The target was a cupin domain protein from Alphaproteobacteria: MPFPKFFADLPELDAPFDPAAVTARAIAGPEALAVFFEIHQDTSIAPHSHGDQWGMVIDGELHLKLEGEPRIFHPGESYDIPAGTVHSAFIPAGTRLLDVFAEPDRYKVKRG

The starting antibody Fv, numbered sequentially along its heavy (H:) and light (L:) chains, was: VH: QVQLVQSGGEVKKPGASVKVSCKASGYSFTNSFLSWVRQAPGQGLEWMGWIIAKNGKTNYEQKFQGRVTMTTDTSTGTAYMELRSLTSDDTAVYYCAREADDDDIPIYDDPEIVWGQGTTVTVSS VL: DIQLTQSPDSLAVSLGERATINCKSSQSYTDEDIDIAASAWYQQKPGQPPKLLIYWLKVLASGVPDRFSGSGSGTDFTLTISSLQAEDVAVYYCQQDLGSLLTFGGGTKVDIK

Nothing here was measured in a binding experiment, and all structures and outcomes are computed predictions.

The first design carried L:D35S in CDR-L1 and scored far below the starting antibody. Neither side chain held a steady contact with the target. Nearby, L:Asp33 gained a hydrogen bond to target His74 and L:Ile36 reached target Ile72. Those gains did not explain the drop, though the aspartate may have helped shape its loop.

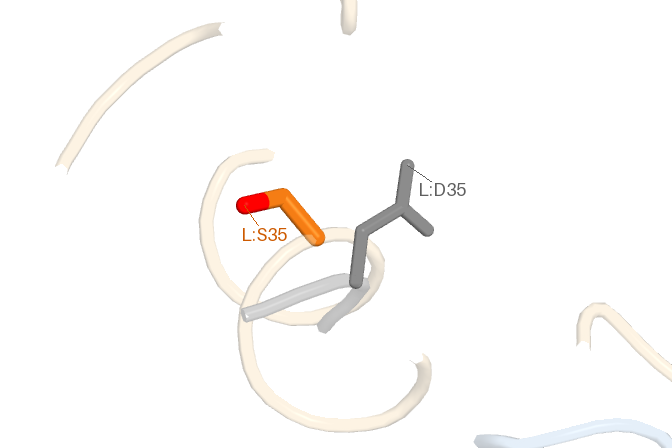
L:D35S, with the old side chain in gray and the new one in orange; target residues, blue in these close-ups, are too distant to appear. Throughout, dashed lines are the polar contacts of just the one model drawn; the text counts only contacts that most of the models share.

With H:K54H in CDR-H2, the modelled interface was essentially unchanged. The lysine had hydrogen-bonded to target Ser49, whereas the histidine lay against target Gly84 and bonded to its backbone. One polar contact seemed to replace another, and the lysine was kept.

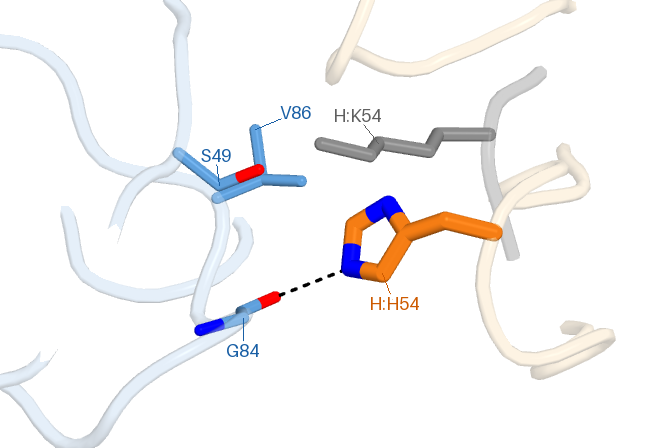
H:K54H with target Ser49, Gly84 and Val86.

L:I34A in CDR-L1 was expected to give a stronger binder. The isoleucine had rested on target Pro70 and Ile72, and the alanine reached Arg71 as well. L:Ala38 also met Pro70, although L:Asp97 lost its salt bridge to target Lys65. A smaller side chain probably let the loop settle closer to this strand. This became the best design so far.

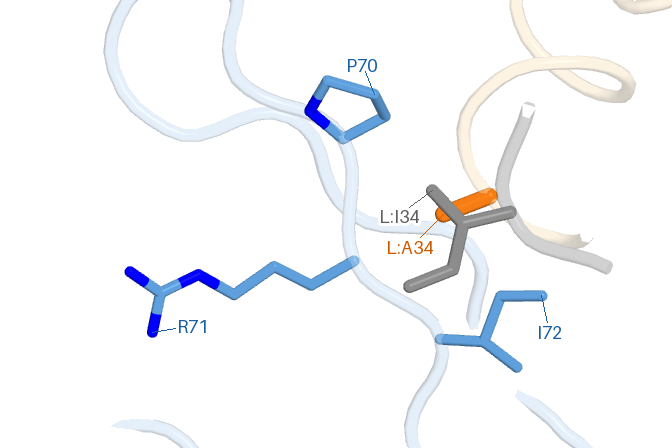
L:I34A beside target Pro70, Arg71 and Ile72.

The next design added H:P106L in CDR-H3, L:T30S in CDR-L1 and L:W56D in CDR-L2, and was inferior by the score. The leucine kept the proline's contact with target His48 and added Ile45, Tyr107 and a backbone hydrogen bond to Ala46. The serine, however, only grazed target Glu69, where the threonine had made firm contact. The tryptophan had covered target His63, Lys65, Ala89 and Phe90, while the aspartate just brushed Phe90. Losing that broad aromatic surface was a plausible cost, but no mutation was isolated.

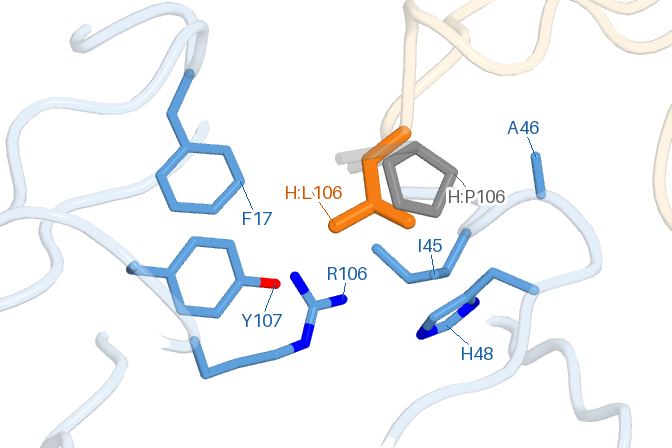
H:P106L among target Phe17, Ile45, Ala46, His48, Arg106 and Tyr107.

H:I107P in CDR-H3 made no appreciable difference to the score and was not retained. The isoleucine had touched target Phe17, Phe37 and Ile45, and the proline kept only Ile45. Reaching the two aromatic rings from this position apparently contributed little.

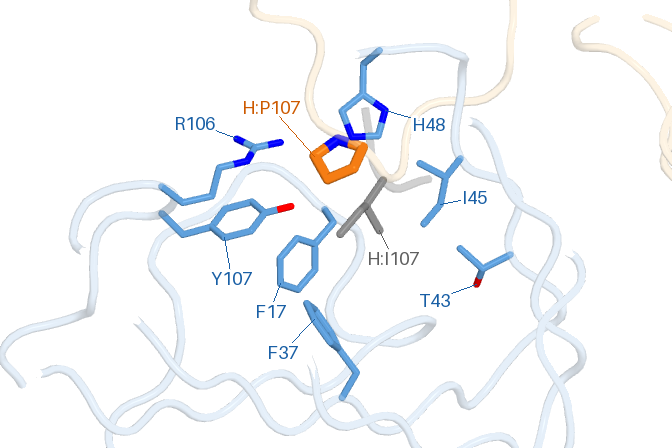
H:I107P with nearby target residues including Phe17, Phe37 and Ile45.

The modelled interface deteriorated with L:A38L in CDR-L1. Both side chains sat against target Pro70, but with leucine present, L:Ala34 lost its own contact there. The extra bulk may have held the loop away from the strand, and the returning salt bridge from L:Asp97 to target Lys65 did not compensate.

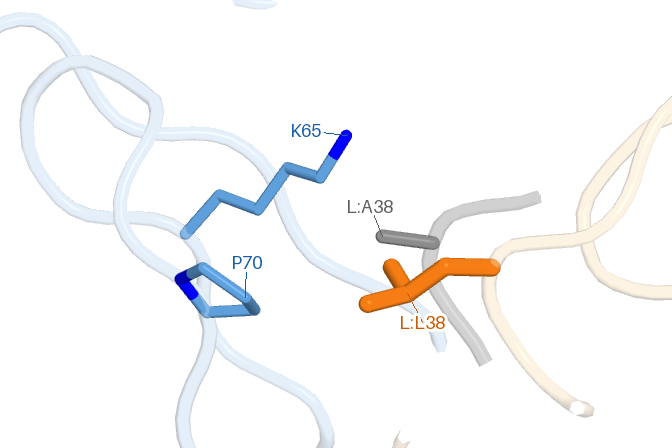
L:A38L next to target Lys65 and Pro70.

H:I107G and H:Y108F in CDR-H3, together with L:Y55T in the framework, scored above the best design so far. The glycine gave up the isoleucine's hydrophobic contacts and only skimmed target Ser44. The phenylalanine kept the tyrosine's contacts with target Phe17, Val22 and Thr43 and added Ile45, a largely nonpolar patch suited to a ring without a hydroxyl. The threonine lost its predecessor's hydrogen bond to Ser44 and made no lasting contact. A smaller neighbour may have let the phenylalanine settle in, though the credit could not be divided. All three mutations were carried forward.

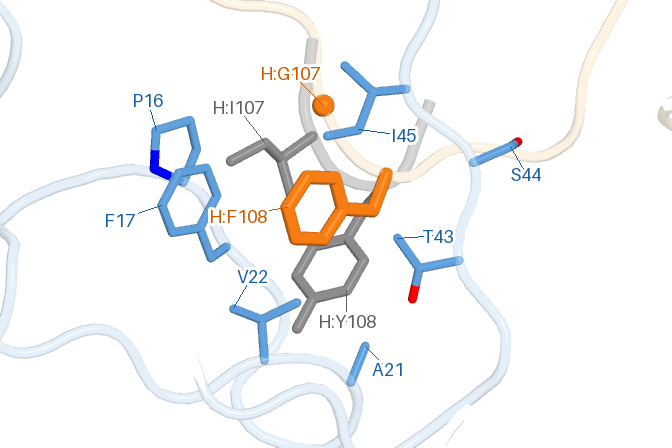
H:Y108F and H:I107G near target Phe17, Val22, Thr43, Ser44 and Ile45.

Combining H:N31D in CDR-H1 with H:G107P and L:D33N in CDR-L1 gave what was expected to be a weaker binder. The new aspartate stayed on target His48 and added a hydrogen bond to Ser49, while the proline, like the glycine, made only glancing contact. L:Asn33 hydrogen-bonded to target Arg71, Ile72 and Glu77, where the aspartate had merely brushed Ile72. Elsewhere, H:Asp104 lost its backbone bond to target Arg106. The added hydrogen bonds did not bring a better design, and the cause remained unclear.

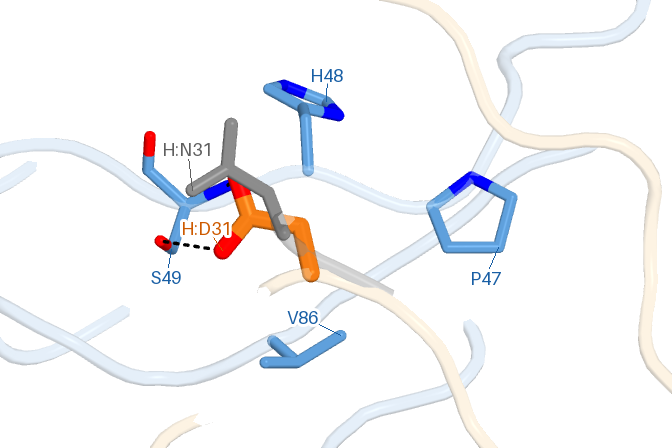
H:N31D with target Pro47, His48, Ser49 and Val86.

L:A34V scored below the best design so far. The alanine had fitted against target Pro70 and Arg71, but the valine only grazed Pro70 and Ile72, and L:Asp97 lost its backbone bond to target Lys65. Since isoleucine had also done less well than alanine, a branched side chain seemed too bulky here.

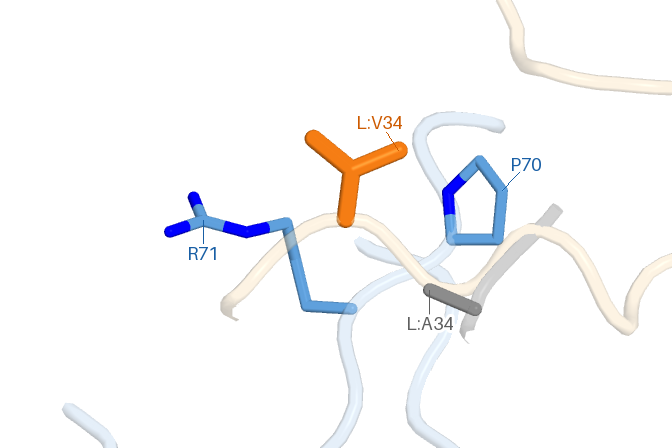
L:A34V near target Pro70 and Arg71, with the old binder laid onto the new pose.

With H:P106N, the modelled interface deteriorated sharply. The proline had lain against target Ile45 and His48, whereas the asparagine was found at Pro16 and Phe17. H:Asp104 also lost its backbone bond to target Arg106. The rigid, nonpolar ring had probably helped hold CDR-H3 in place.

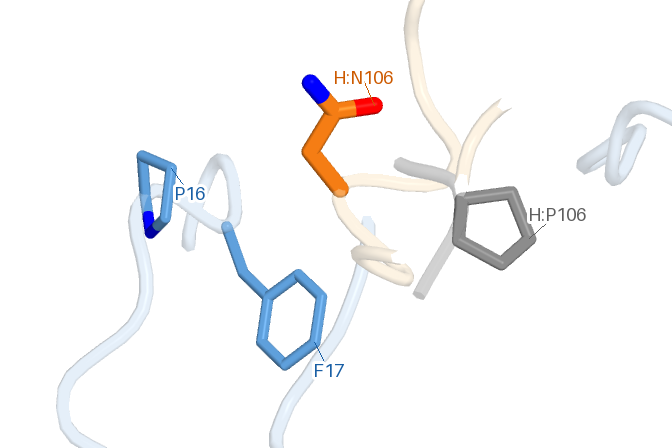
H:P106N by target Pro16 and Phe17, with the old binder overlaid on the new pose.

L:D33N alone was expected to be a much weaker binder. The aspartate had only brushed target Ile72, and the asparagine only brushed Pro70 and Arg71, without the hydrogen bonds seen in the earlier combination. Such light contacts did not explain the loss. Both designs with this mutation had fallen, so the negative charge may have mattered, perhaps through loop shape or the nearby Arg71.

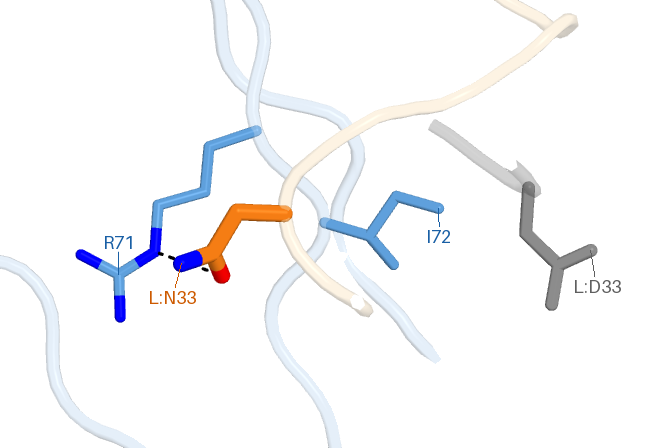
L:D33N near target Arg71 and Ile72, with the old binder superposed on the new pose.

H:N55S in CDR-H2 scored about level with the best design so far and was not adopted. The asparagine had just reached target Gly84, and the serine made no steady contact, consistent with a position at the rim of the interface.

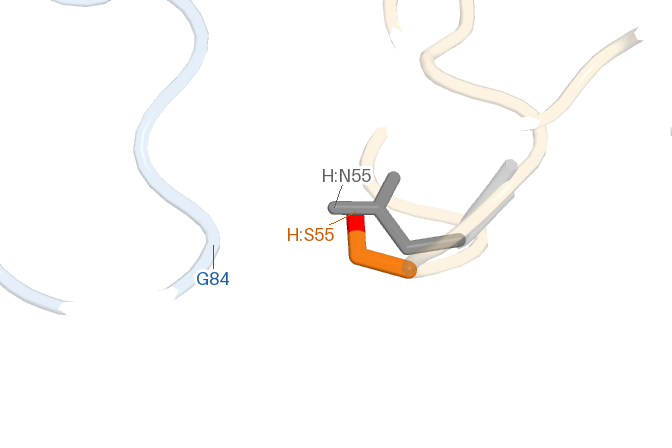
H:N55S near target Gly84.

A design with H:D104Y and H:F108V in CDR-H3, plus L:A34S, was markedly inferior by the score. The tyrosine exchanged the aspartate's backbone bond to target Arg106 for contacts along Ser44, Ile45 and Ala46, including hydrogen bonds to Ser44. The valine left the phenylalanine's hydrophobic patch and met only target Asp18, and the serine lost the alanine's hold on target Pro70 and Arg71. Several footholds disappeared at once, so no single mutation could be blamed.

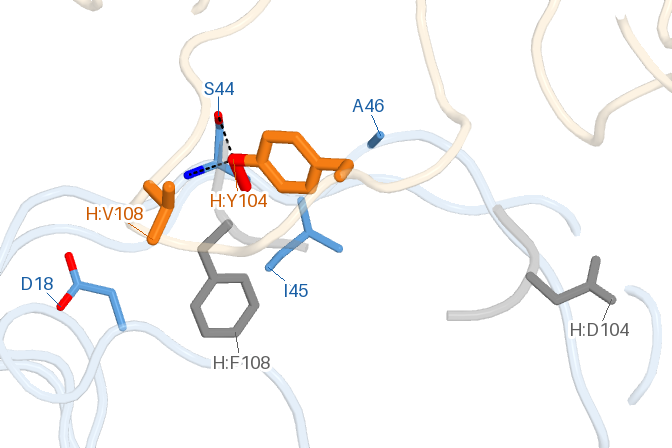
H:F108V and H:D104Y with target Asp18, Ser44, Ile45 and Ala46, the old binder laid onto the new pose.

H:F33Y in CDR-H1, with L:L98I and L:G99S in CDR-L3, was predicted to bind more weakly. The phenylalanine had touched target Pro47, Glu67 and Val86, of which the tyrosine kept only Val86. The isoleucine lost the leucine's contact with target Pro70. The serine preserved the glycine's backbone bond to target Gly68 and added a hydrogen bond to Glu69. The lost packing may have outweighed that gain, although the effects were not separated.

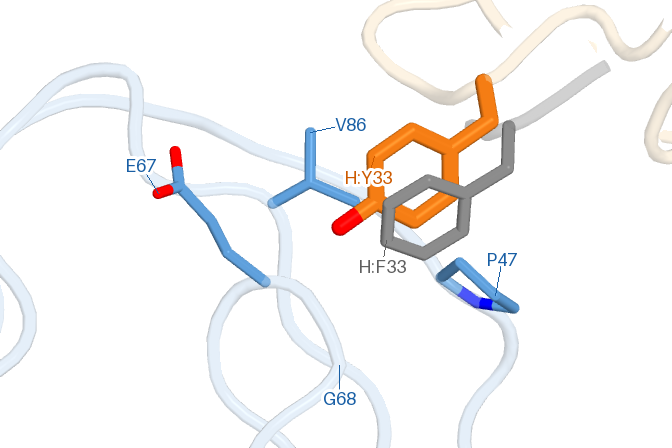
H:F33Y with target Pro47, Glu67, Gly68 and Val86.

The score hardly moved with H:F108W, L:A37N in CDR-L1 and L:L98F. The tryptophan filled the phenylalanine's patch, extended to target Phe37 and Ile39, and hydrogen-bonded to Tyr107. The asparagine lost the alanine's faint contact with target His63, and L:Phe98 left target Pro70 and only skimmed Gly68. Gains and losses may have cancelled, and none of these mutations was kept.

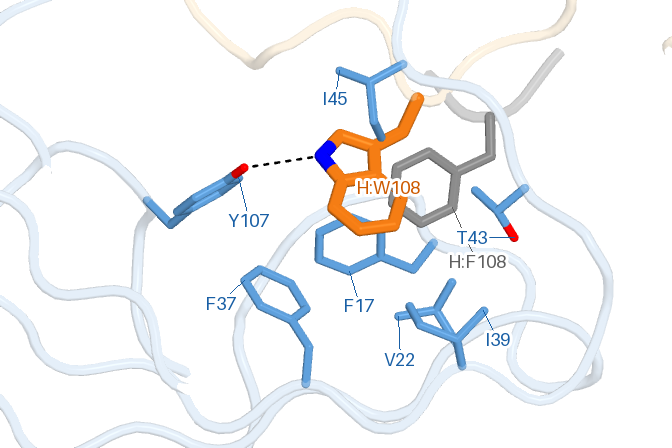
H:F108W among target Phe17, Val22, Phe37, Ile39, Thr43, Ile45 and Tyr107.

L:L98S scored far below the best design so far. The leucine had rested against target Pro70, while the serine only grazed it and Gly68, and neighbouring L:Asp97 lost its backbone bond to target Lys65. Isoleucine and phenylalanine had also lost Pro70 in combinations that fared less badly, so hydrophobic bulk may have supported the loop beyond that one contact.

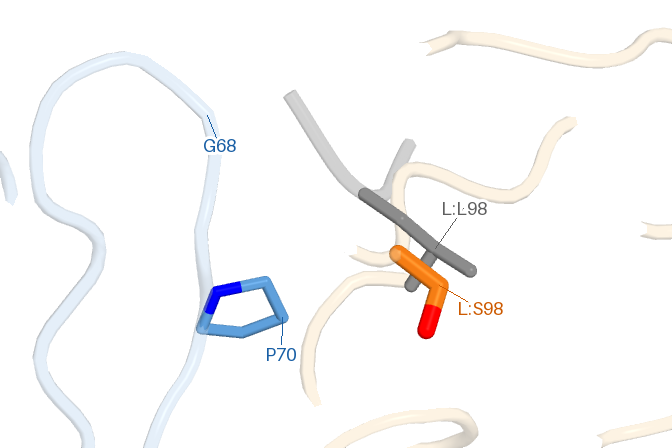
L:L98S near target Gly68 and Pro70.

The best design overall carried L:I34A, H:I107G, H:Y108F and L:Y55T. It scored far above the starting antibody and had a confidently predicted interface.

Its sequence was: VH: QVQLVQSGGEVKKPGASVKVSCKASGYSFTNSFLSWVRQAPGQGLEWMGWIIAKNGKTNYEQKFQGRVTMTTDTSTGTAYMELRSLTSDDTAVYYCAREADDDDIPGFDDPEIVWGQGTTVTVSS VL: DIQLTQSPDSLAVSLGERATINCKSSQSYTDEDADIAASAWYQQKPGQPPKLLITWLKVLASGVPDRFSGSGSGTDFTLTISSLQAEDVAVYYCQQDLGSLLTFGGGTKVDIK

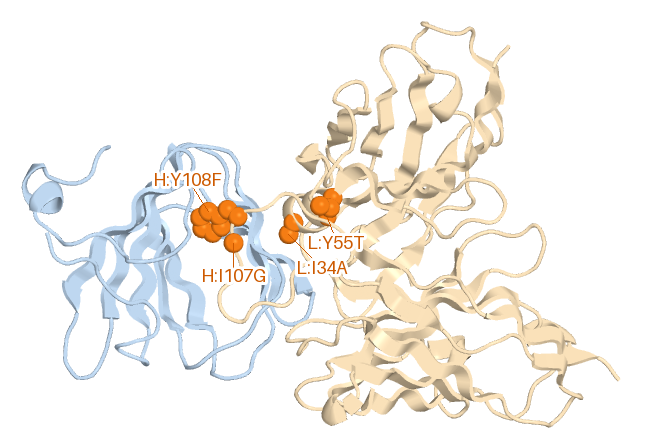
The final complex, with the target in pale blue, the binder in pale orange and the side chains that differ from the start as orange spheres.

Taken together, the predictions favored close nonpolar packing on this target. In CDR-H3, that meant an aromatic ring at H:108 over target Phe17, Val22, Thr43 and Ile45, and H:Pro106 against Ile45 and His48, while H:107 needed no large side chain. Around target Pro70, they favored small alanines at L:34 and L:38 alongside L:Leu98. H:Phe33 on target Pro47, Glu67 and Val86, and L:Trp56 across the patch around target Phe90, also appeared worth keeping, though each was changed only in combination.

The polar contacts in the best model were a salt bridge from H:Lys57 to target Glu67 and backbone hydrogen bonds from H:Asp104, L:Asp97 and L:Gly99 to target Arg106, Lys65 and Gly68, respectively. H:54 and H:55 tolerated the substitutions tried. The predictions argued against added bulk at L:34 or L:38, small polar residues at H:106 or L:98, and trading packing for extra hydrogen bonds. They also favored keeping L:Asp33 and L:Asp35, even though these made little or no direct contact with the target.